# Nanobody substitutions against an Echinicola HPt domain-containing protein

The nanobody covered a mostly helical surface of its target, an HPt domain-containing protein from Echinicola. The helices presented a mixture of hydrophobic and polar side chains, next to a short acidic loop.

Target sequence: MPNMIKSRNINMDKVHEMSEGDMEFQKELLQAIASSVEELKDRYEEAMAQRDEDLLHQARHKVRPTVTIFELRNLSQVLDEGKQIIRHDELEEKINVHHEQFLKVIDELLREIHEMNE

Starting nanobody: EVQLVESGGGVVQPGGSLRLSCAASGFDLSSYSSYWYRQAAGIERELIARISSTGGIFYVDSVKGRFTISRDNSENTMYLQMNSLRAEDTGLYYCAKSTIEAVLQGTPPIWGQGTLVTVSS

Predicted complex (target, then binder):
């Protein structure tokens, strides 16, 4: 059995496939994924604080290809939930619960990426 | 208009040498990662060498020590010097460009049309 343990927040087989044996490229790729997730976190917090549907849409749109390619399943789910909550003008309590869930998913994803890039 | 044009392919005997060129237009090669791929009949293209925008170089094991990738920024051209050629090096050789950002966005690489290398006695 391979010694690689699959991350449930990111599909490392896709990372390895695109790296094609270039380990320096693989490190650069993981760093770029993490940076993209950090940018999403910042824009998401801004969009949620202001109830800015355009900013939220732009942030989701920019990250969606990366989420799809690397199969960031938990992040994909929480982003979809956030889209519905903002669009439906839900209660502030539901928005706050969603925001806490988003941050937890983001933090766990970033931790996993950093551990793999050590 | 963004274009990559390969040249320098041909027929050579085993042990021989060829130098491939990849001339770029419409962009600066120095701003991108540039790749050489090859494709033998009936199989997928395989990466053989990469030169990054910062000058980092990667070779797959099957060509290390025999092939050399280089870039001349003043001529906006990338090269692949192929020495000690073997029958299994036969194939269509493509240059390509991409960036890490393009990979994250699912943007396919830009490919040239390919130049044929045949290693045959």
């Amino acid at each position: 059995m391979p010694n690689m343990i699959k991350s449930r927040n990111i599909n490392m087989d896709k990372v390895h496939e695109m790296s094609e044996g270039d380990m320096e490229f693989q490190k650069e790729l993981l760093q770029a994924i993490a940076s993209s997730v950090e940018e999403l976190k910042d824009r998401y917090e801004e969009a949620m604080a202001q109830r800015d549907e355009d900013l939220l849409h732009q942030a989701r749109h920019k990250v969606r290809p990366t989420v799809t390619i690397f199969e960031l399943r938990n992040l994909s789910q929480v982003l979809d939930e956030g889209k519905q909550i903002i669009r439906h003008d839900e209660l502030e309590e539901k928005i706050n619960v969603h925001h806490e869930q988003f941050l937890k998913v983001i933090d766990e994803l970033l931790r996993e990426i950093h551990e793999m890039n050590e | 208009e963004v274009q990559l044009v390969e040249s320098g392919g041909g027929v050579v005997q085993p042990g021989g040498s060829l130098r491939l060129s990849c001339a770029a237009s419409g962009f600066d090669l120095s701003s991108y990662s540039s790749y050489w791929y090859r494709q033998a009949a009936g199989i997928e293209r395989e990466l053989i060498a990469r030169i990054s925008s910062t000058g980092g170089i990667f070779y797959v094991d099957s060509v290390k020590g025999r092939f050399t990738i280089s870039r001349d920024n003043s001529e906006n051209t990338m090269y692949l010097q192929m020495n000690s050629l073997r029958a299994e090096d036969t194939g269509l050789y493509y240059c390509a460009k991409s960036t890490i950002e393009a990979v994250l966005q699912g943007t396919p690489p830009i490919w040239g049309q390919g130049t044929l290398v045949t290693v045959s006695s």

All structures and effects came from computing and comparing models of the complex, not from measurement. Each mutant was built on and compared with the template, meaning the best design at that point. Substitutions were always in the binder, and residues are numbered sequentially along each chain, not by an antibody scheme.

## 1. Leu104Asn

With the starting template as the baseline, Leu104Asn sharply lowered predicted affinity. In CDR3, Leu104 had rested against target Ala32 and Ile33 while its backbone hydrogen-bonded to target Thr66. The mutant could not be placed reliably, perhaps because a polar amide suited this nonpolar patch poorly.

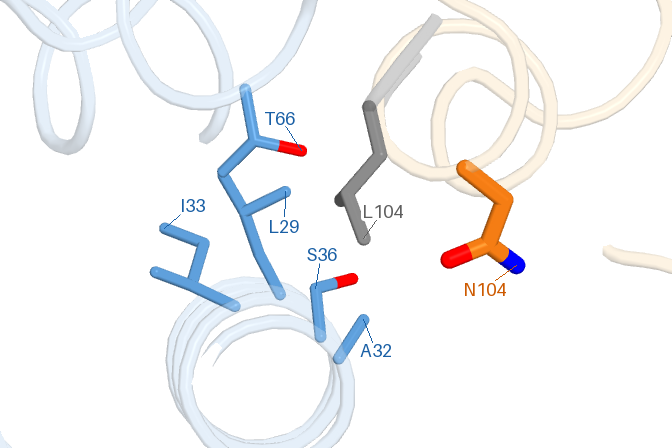
Leu104Asn near target Leu29, Ala32, Ile33 and Thr66, with the old side chain gray, the new one orange and target residues blue. Each close-up shows one of several predicted models, with close polar atoms joined by dashes; some don't hold up in repeat predictions, and the text doesn't count them.

## 2. Phe58Ser

Logged Phe58Ser. Predicted affinity: much worse. The CDR2 ring had lain against Gly21 and Asp22 of the target loop. Serine probably could not cover that surface, though no dependable pose emerged to show it.

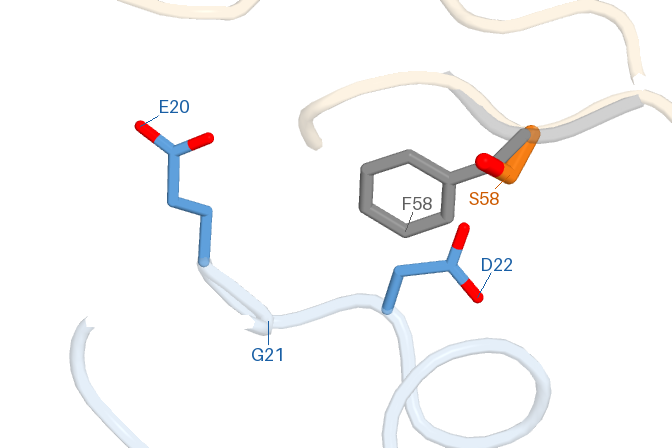
Phe58Ser laid onto the template's pose, beside target Glu20, Gly21 and Asp22.

## 3. Leu104Pro

Predicted binding verdict for Leu104Pro: greatly worsened. The binder's placement became uncertain. Proline lacks an amide hydrogen and restricts the backbone, so it may have disturbed the hydrogen bonding to target Thr66 as well as leucine's packing.

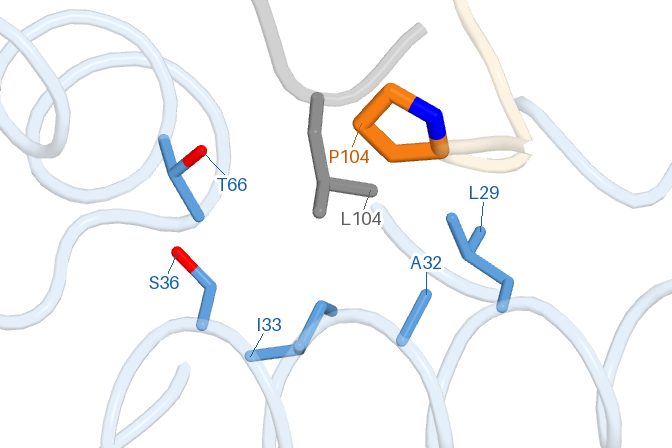
Leu104Pro overlaid on the template's pose, near target Ala32, Ile33 and Thr66.

## 4. Arg50Ile

Relative to the template, Arg50Ile greatly reduced modelled affinity. Arg50 in CDR2 had formed salt bridges with target Asp22 and Glu28 and leaned on target Phe25. The mutant adopted a different pose, with isoleucine against target Met18, plausibly because the charge pairing was gone.

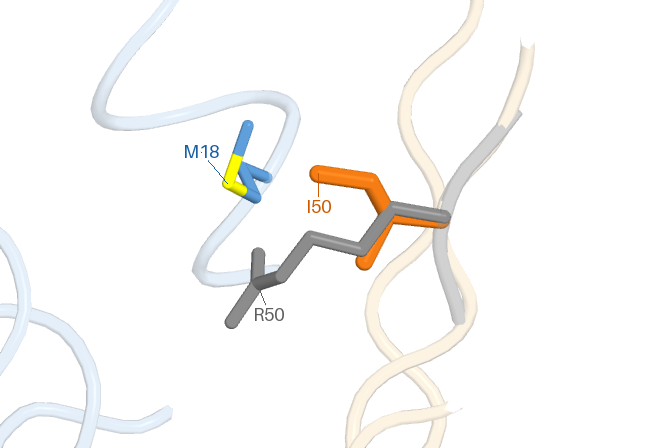
Arg50Ile beside target Met18, with the template laid onto the new pose.

## 5. Phe58Ala

Logged Phe58Ala. Expected affinity: far lower. No trustworthy complex was obtained. Alanine fared as serine had, suggesting that the trouble was loss of the ring over target Gly21 and Asp22, more than the polarity of its replacement.

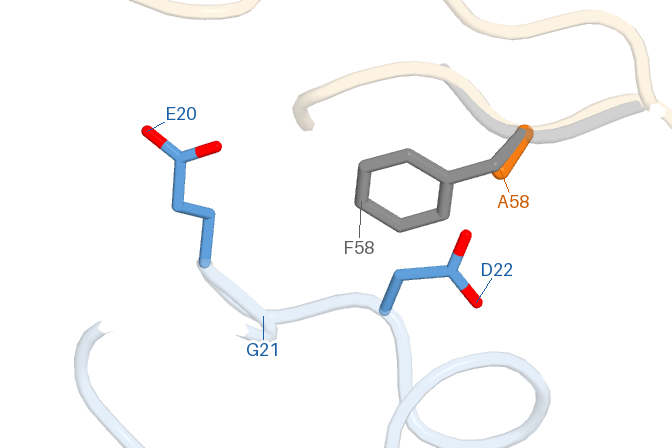
Phe58Ala laid onto the template's pose, with target Glu20, Gly21 and Asp22.

## 6. Phe58Tyr and Gln105Asp

Computed binding verdict for Phe58Tyr with Gln105Asp: much worse. Tyrosine kept the ring's contacts and added a hydrogen bond to the backbone of target Glu20. In CDR3, aspartate lost glutamine's hydrogen bond to the backbone of target Lys62 and sat against target Pro65. That loss may have outweighed the gain, but neither substitution was tested alone.

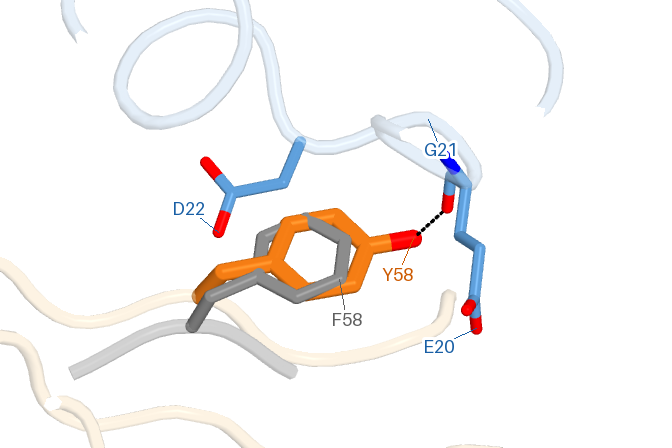
Phe58Tyr beside target Glu20, Gly21 and Asp22.

## 7. Val103Phe

Against the template, Val103Phe lowered predicted affinity steeply. This CDR3 valine had only grazed target Met18, Phe25, Leu29, Ile69 and Phe70. The mutant had no well-defined pose, and the ring may have been too large for this hydrophobic space.

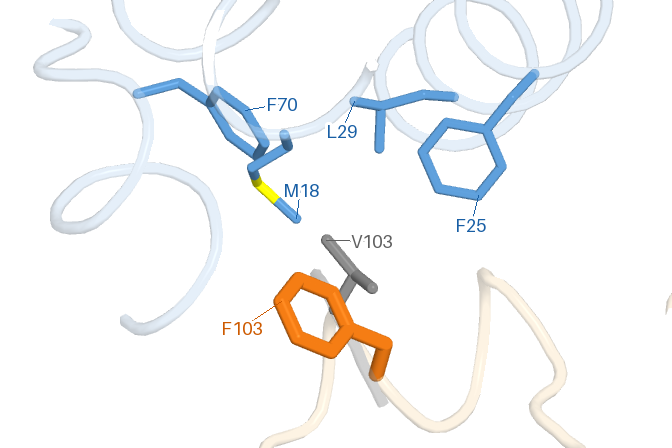
Val103Phe among target Met18, Phe25, Leu29 and Phe70.

## 8. Arg50Asn and Leu104Tyr

Logged Arg50Asn with Leu104Tyr. Modelled affinity: greatly worsened. Asparagine removed the charge that had paired with target Asp22 and Glu28, while tyrosine put a bulky ring where leucine had met target Ala32 and Ile33. The binder was not placed with confidence, and either change could have been responsible.

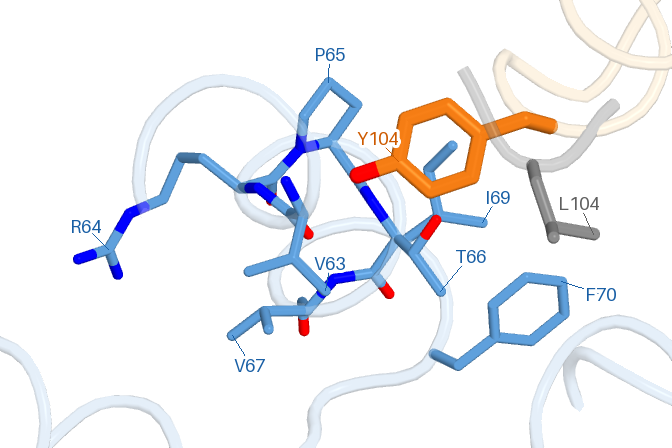
Leu104Tyr overlaid on the template's pose, near target Pro65, Thr66, Ile69 and Phe70.

## 9. Ile100Trp

Predicted binding verdict for Ile100Trp: far weaker. Ile100 in CDR3 had nestled against target Phe25, Glu28 and Leu29. No reliable arrangement was found with tryptophan, whose indole may have crowded that helix.

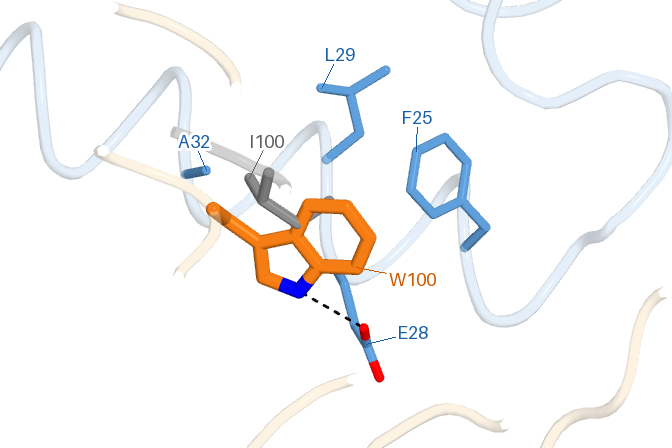
Ile100Trp with target Phe25, Glu28, Leu29 and Ala32.

## 10. Ile100Tyr

With the template as the baseline, Ile100Tyr greatly lowered expected affinity. The pose was again uncertain. Taken with tryptophan, this suggested that the space beside target Phe25 and Leu29 did not suit large aromatic side chains.

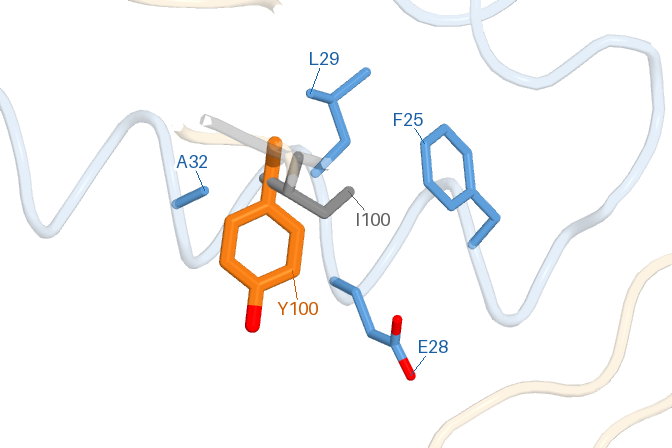
Ile100Tyr with target Phe25, Glu28, Leu29 and Ala32.

## 11. Gly106Ser

Logged Gly106Ser. Computed affinity: much worse. Gly106 had merely brushed target Ile69, and the mutant gave no dependable pose, so contacts did not explain the drop. CDR3 may have needed glycine's small size or backbone freedom.

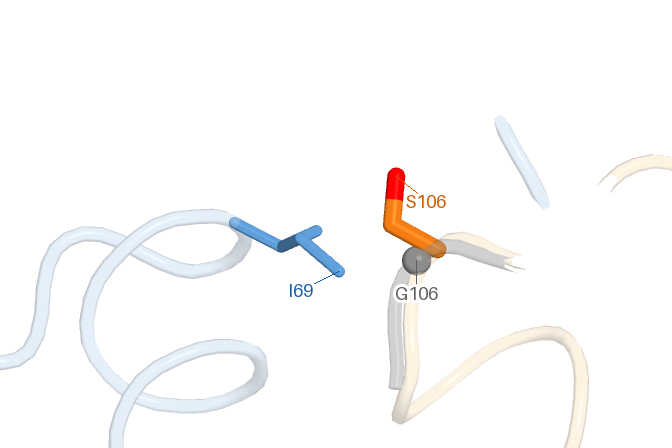
Gly106Ser beside target Ile69.

## 12. Leu104Gln

Modelled binding verdict for Leu104Gln: greatly worsened. No convincing complex resulted. Glutamine is near leucine in size, so its failure, like asparagine's, pointed to a need for nonpolar contact with target Ala32 and Ile33.

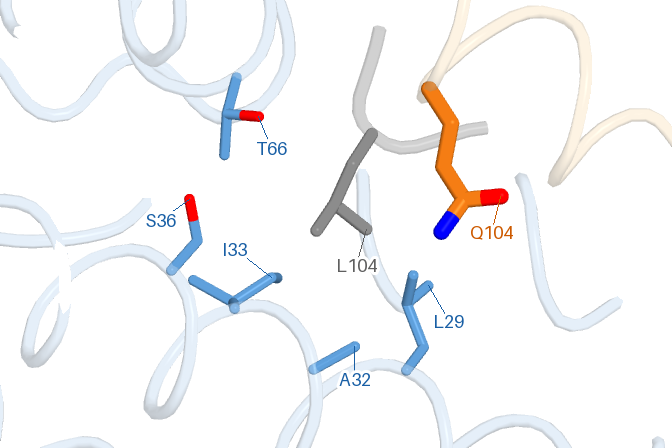
Leu104Gln laid onto the template's pose, near target Ala32, Ile33 and Thr66.

## 13. Val103Ile and Thr107Ile

Compared with the template, Val103Ile with Thr107Ile raised predicted affinity. Ile103 settled against target Met18 and Phe25, which valine had hardly reached, while CDR3 position 107 made no consistent target contact before or after. One extra carbon at 103 plausibly filled space that phenylalanine had overfilled, although the two substitutions were not separated. Both were carried into the new template.

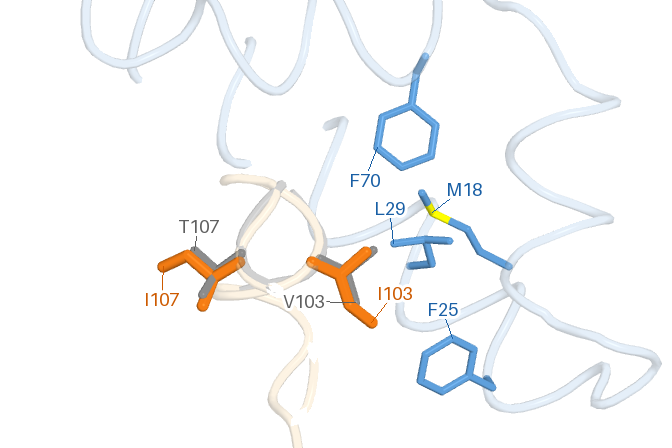
Val103Ile and Thr107Ile, with target Met18, Phe25, Leu29 and Phe70.

## 14. Arg50Tyr and Leu104Thr

Logged Arg50Tyr with Leu104Thr. Predicted affinity: far lower. In the updated template, Arg50 had formed salt bridges with target Glu20 and Asp22, hydrogen-bonded to the target's Ser19 backbone and touched its Phe25. Tyrosine lacked the charge, and threonine offered less nonpolar surface to target Ala32 and Ile33. The pose was unresolved, and the loss could not be assigned to either change.

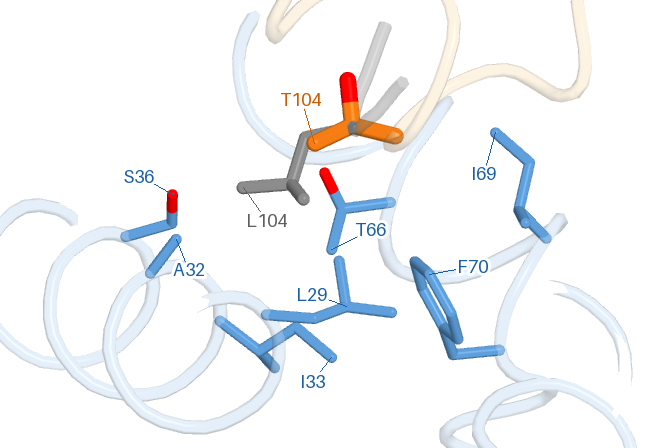
Leu104Thr overlaid on the template's pose, near target Ala32, Ile33, Thr66 and Phe70.

## 15. Ser52Thr and Ile100Val

Computed binding verdict for Ser52Thr with Ile100Val: worsened. In CDR2, Thr52 just reached target Glu28, whereas serine had made no lasting contact. Val100 kept isoleucine's contacts with target Phe25, Glu28 and Leu29 and added Ala32. These contacts did not account for the decline, and neither substitution was kept.

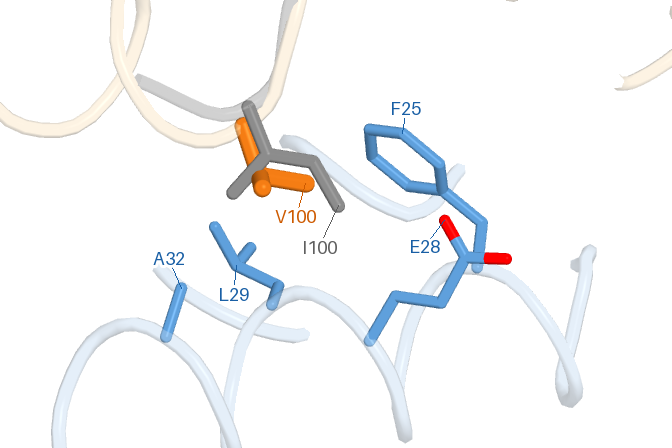
Ile100Val with target Phe25, Glu28, Leu29 and Ala32.

## 16. Ser52Arg

Relative to the template, Ser52Arg raised modelled affinity. Where serine had had no regular partner, arginine formed a salt bridge with target Asp22 and lay along target Glu24 and Phe25. Its reach and positive charge appeared to suit this acidic edge, and the mutant became the template.

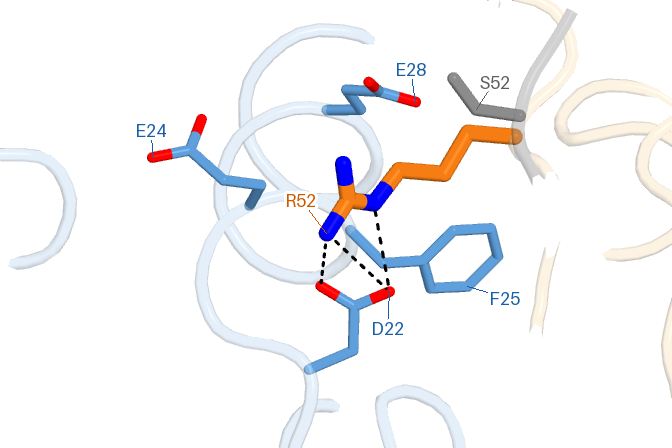
Ser52Arg with target Asp22, Glu24, Phe25 and Glu28.

## 17. Ser33Ile

Logged Ser33Ile. Expected affinity: improved. In CDR1, isoleucine packed against target Phe25, which serine had only skimmed. Binder Arg52 gained packing with target Asp22 and Glu28, as did binder Thr54 with Glu28, while binder Ile100 lost its packing with target Glu28 and Leu29. Better burial of the target ring, with this small rearrangement, probably explained the gain. The substitution joined the template.

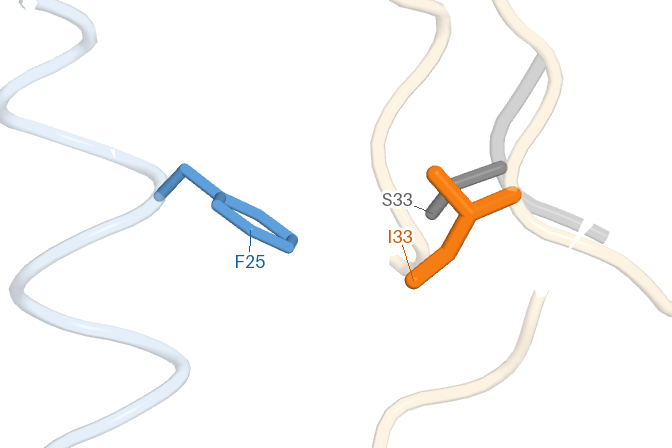
Ser33Ile beside target Phe25.

## 18. Arg50Val and Thr54Lys

Predicted binding verdict for Arg50Val with Thr54Lys: much worse. Valine kept none of arginine's contacts, and lysine lost the CDR2 threonine's hydrogen bond and packing with target Glu28. Binder Tyr37 also lost its hold on target Glu20, and binder Arg52 its packing with target Asp22. A positive charge at 54 apparently could not replace the one at 50, though the individual costs were unknown.

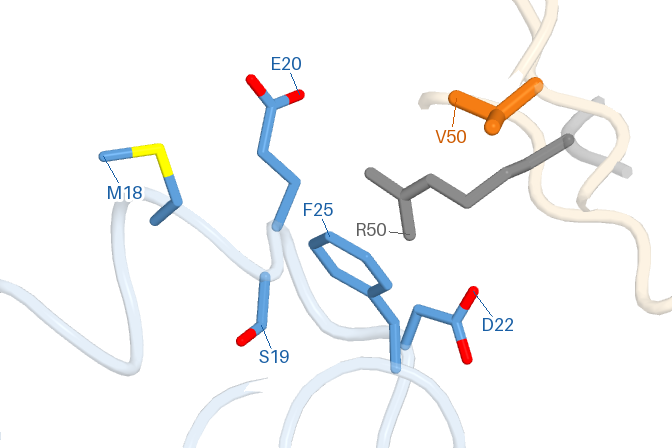
Arg50Val with target Met18, Ser19, Glu20, Asp22 and Phe25.

## 19. Arg50Met

With the template as the baseline, Arg50Met sharply lowered computed affinity. Methionine touched target Met18 and Phe25 but lost the salt bridges and the hydrogen bond to target Ser19. Packing also disappeared between binder Tyr37 and target Glu20, and between binder Arg52 and target Glu24 and Glu28. A long side chain seemed insufficient without arginine's charged, hydrogen-bonding tip.

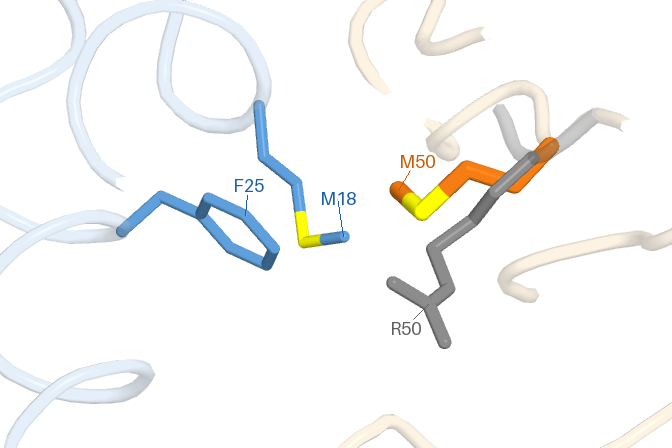
Arg50Met near target Met18 and Phe25, with the template laid onto the new pose.

## Final design and target preferences

The best design was mutant 17, which carried Ser33Ile, Ser52Arg, Val103Ile and Thr107Ile and was predicted to bind far better than the start.

Final nanobody: EVQLVESGGGVVQPGGSLRLSCAASGFDLSSYISYWYRQAAGIERELIARIRSTGGIFYVDSVKGRFTISRDNSENTMYLQMNSLRAEDTGLYYCAKSTIEAILQGIPPIWGQGTLVTVSS

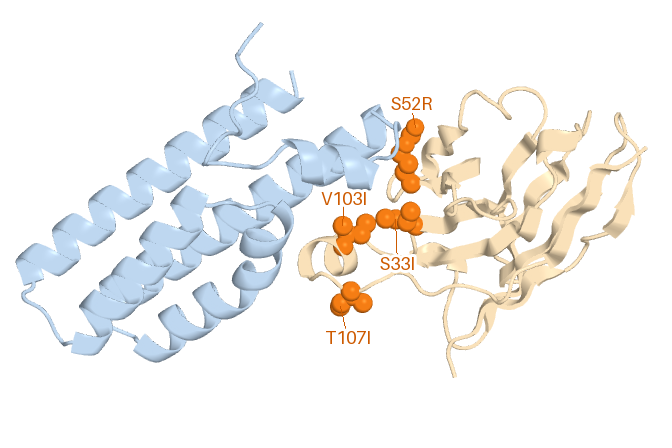
The whole final complex, with the target pale blue, the binder pale orange and side chains that differ from the start as orange spheres.

Around the target's acidic loop, the predictions favored arginine at binder positions 50 and 52, both pairing with target Asp22 and Arg50 also with Glu20. Binder Phe58 covered target Gly21 and Asp22, framework Tyr37 and Leu47 met target Glu20, and binder Thr54 hydrogen-bonded to target Glu28.

On the helices, they favored branched aliphatic side chains: isoleucine at binder positions 33, 100 and 103 around target Phe25, and leucine at 104 against target Ala32, Ile33 and Phe70. Hydrogen bonds from the binder's Leu104 backbone to target Thr66, and from its Gln105 to the target's Lys62 backbone, completed the interface.

The predictions argued against replacing binder Arg50 or Leu104, since every mutant that did so fared far worse. They also disfavored aromatic rings at 100 or 103, small residues at 58, and serine in place of Gly106.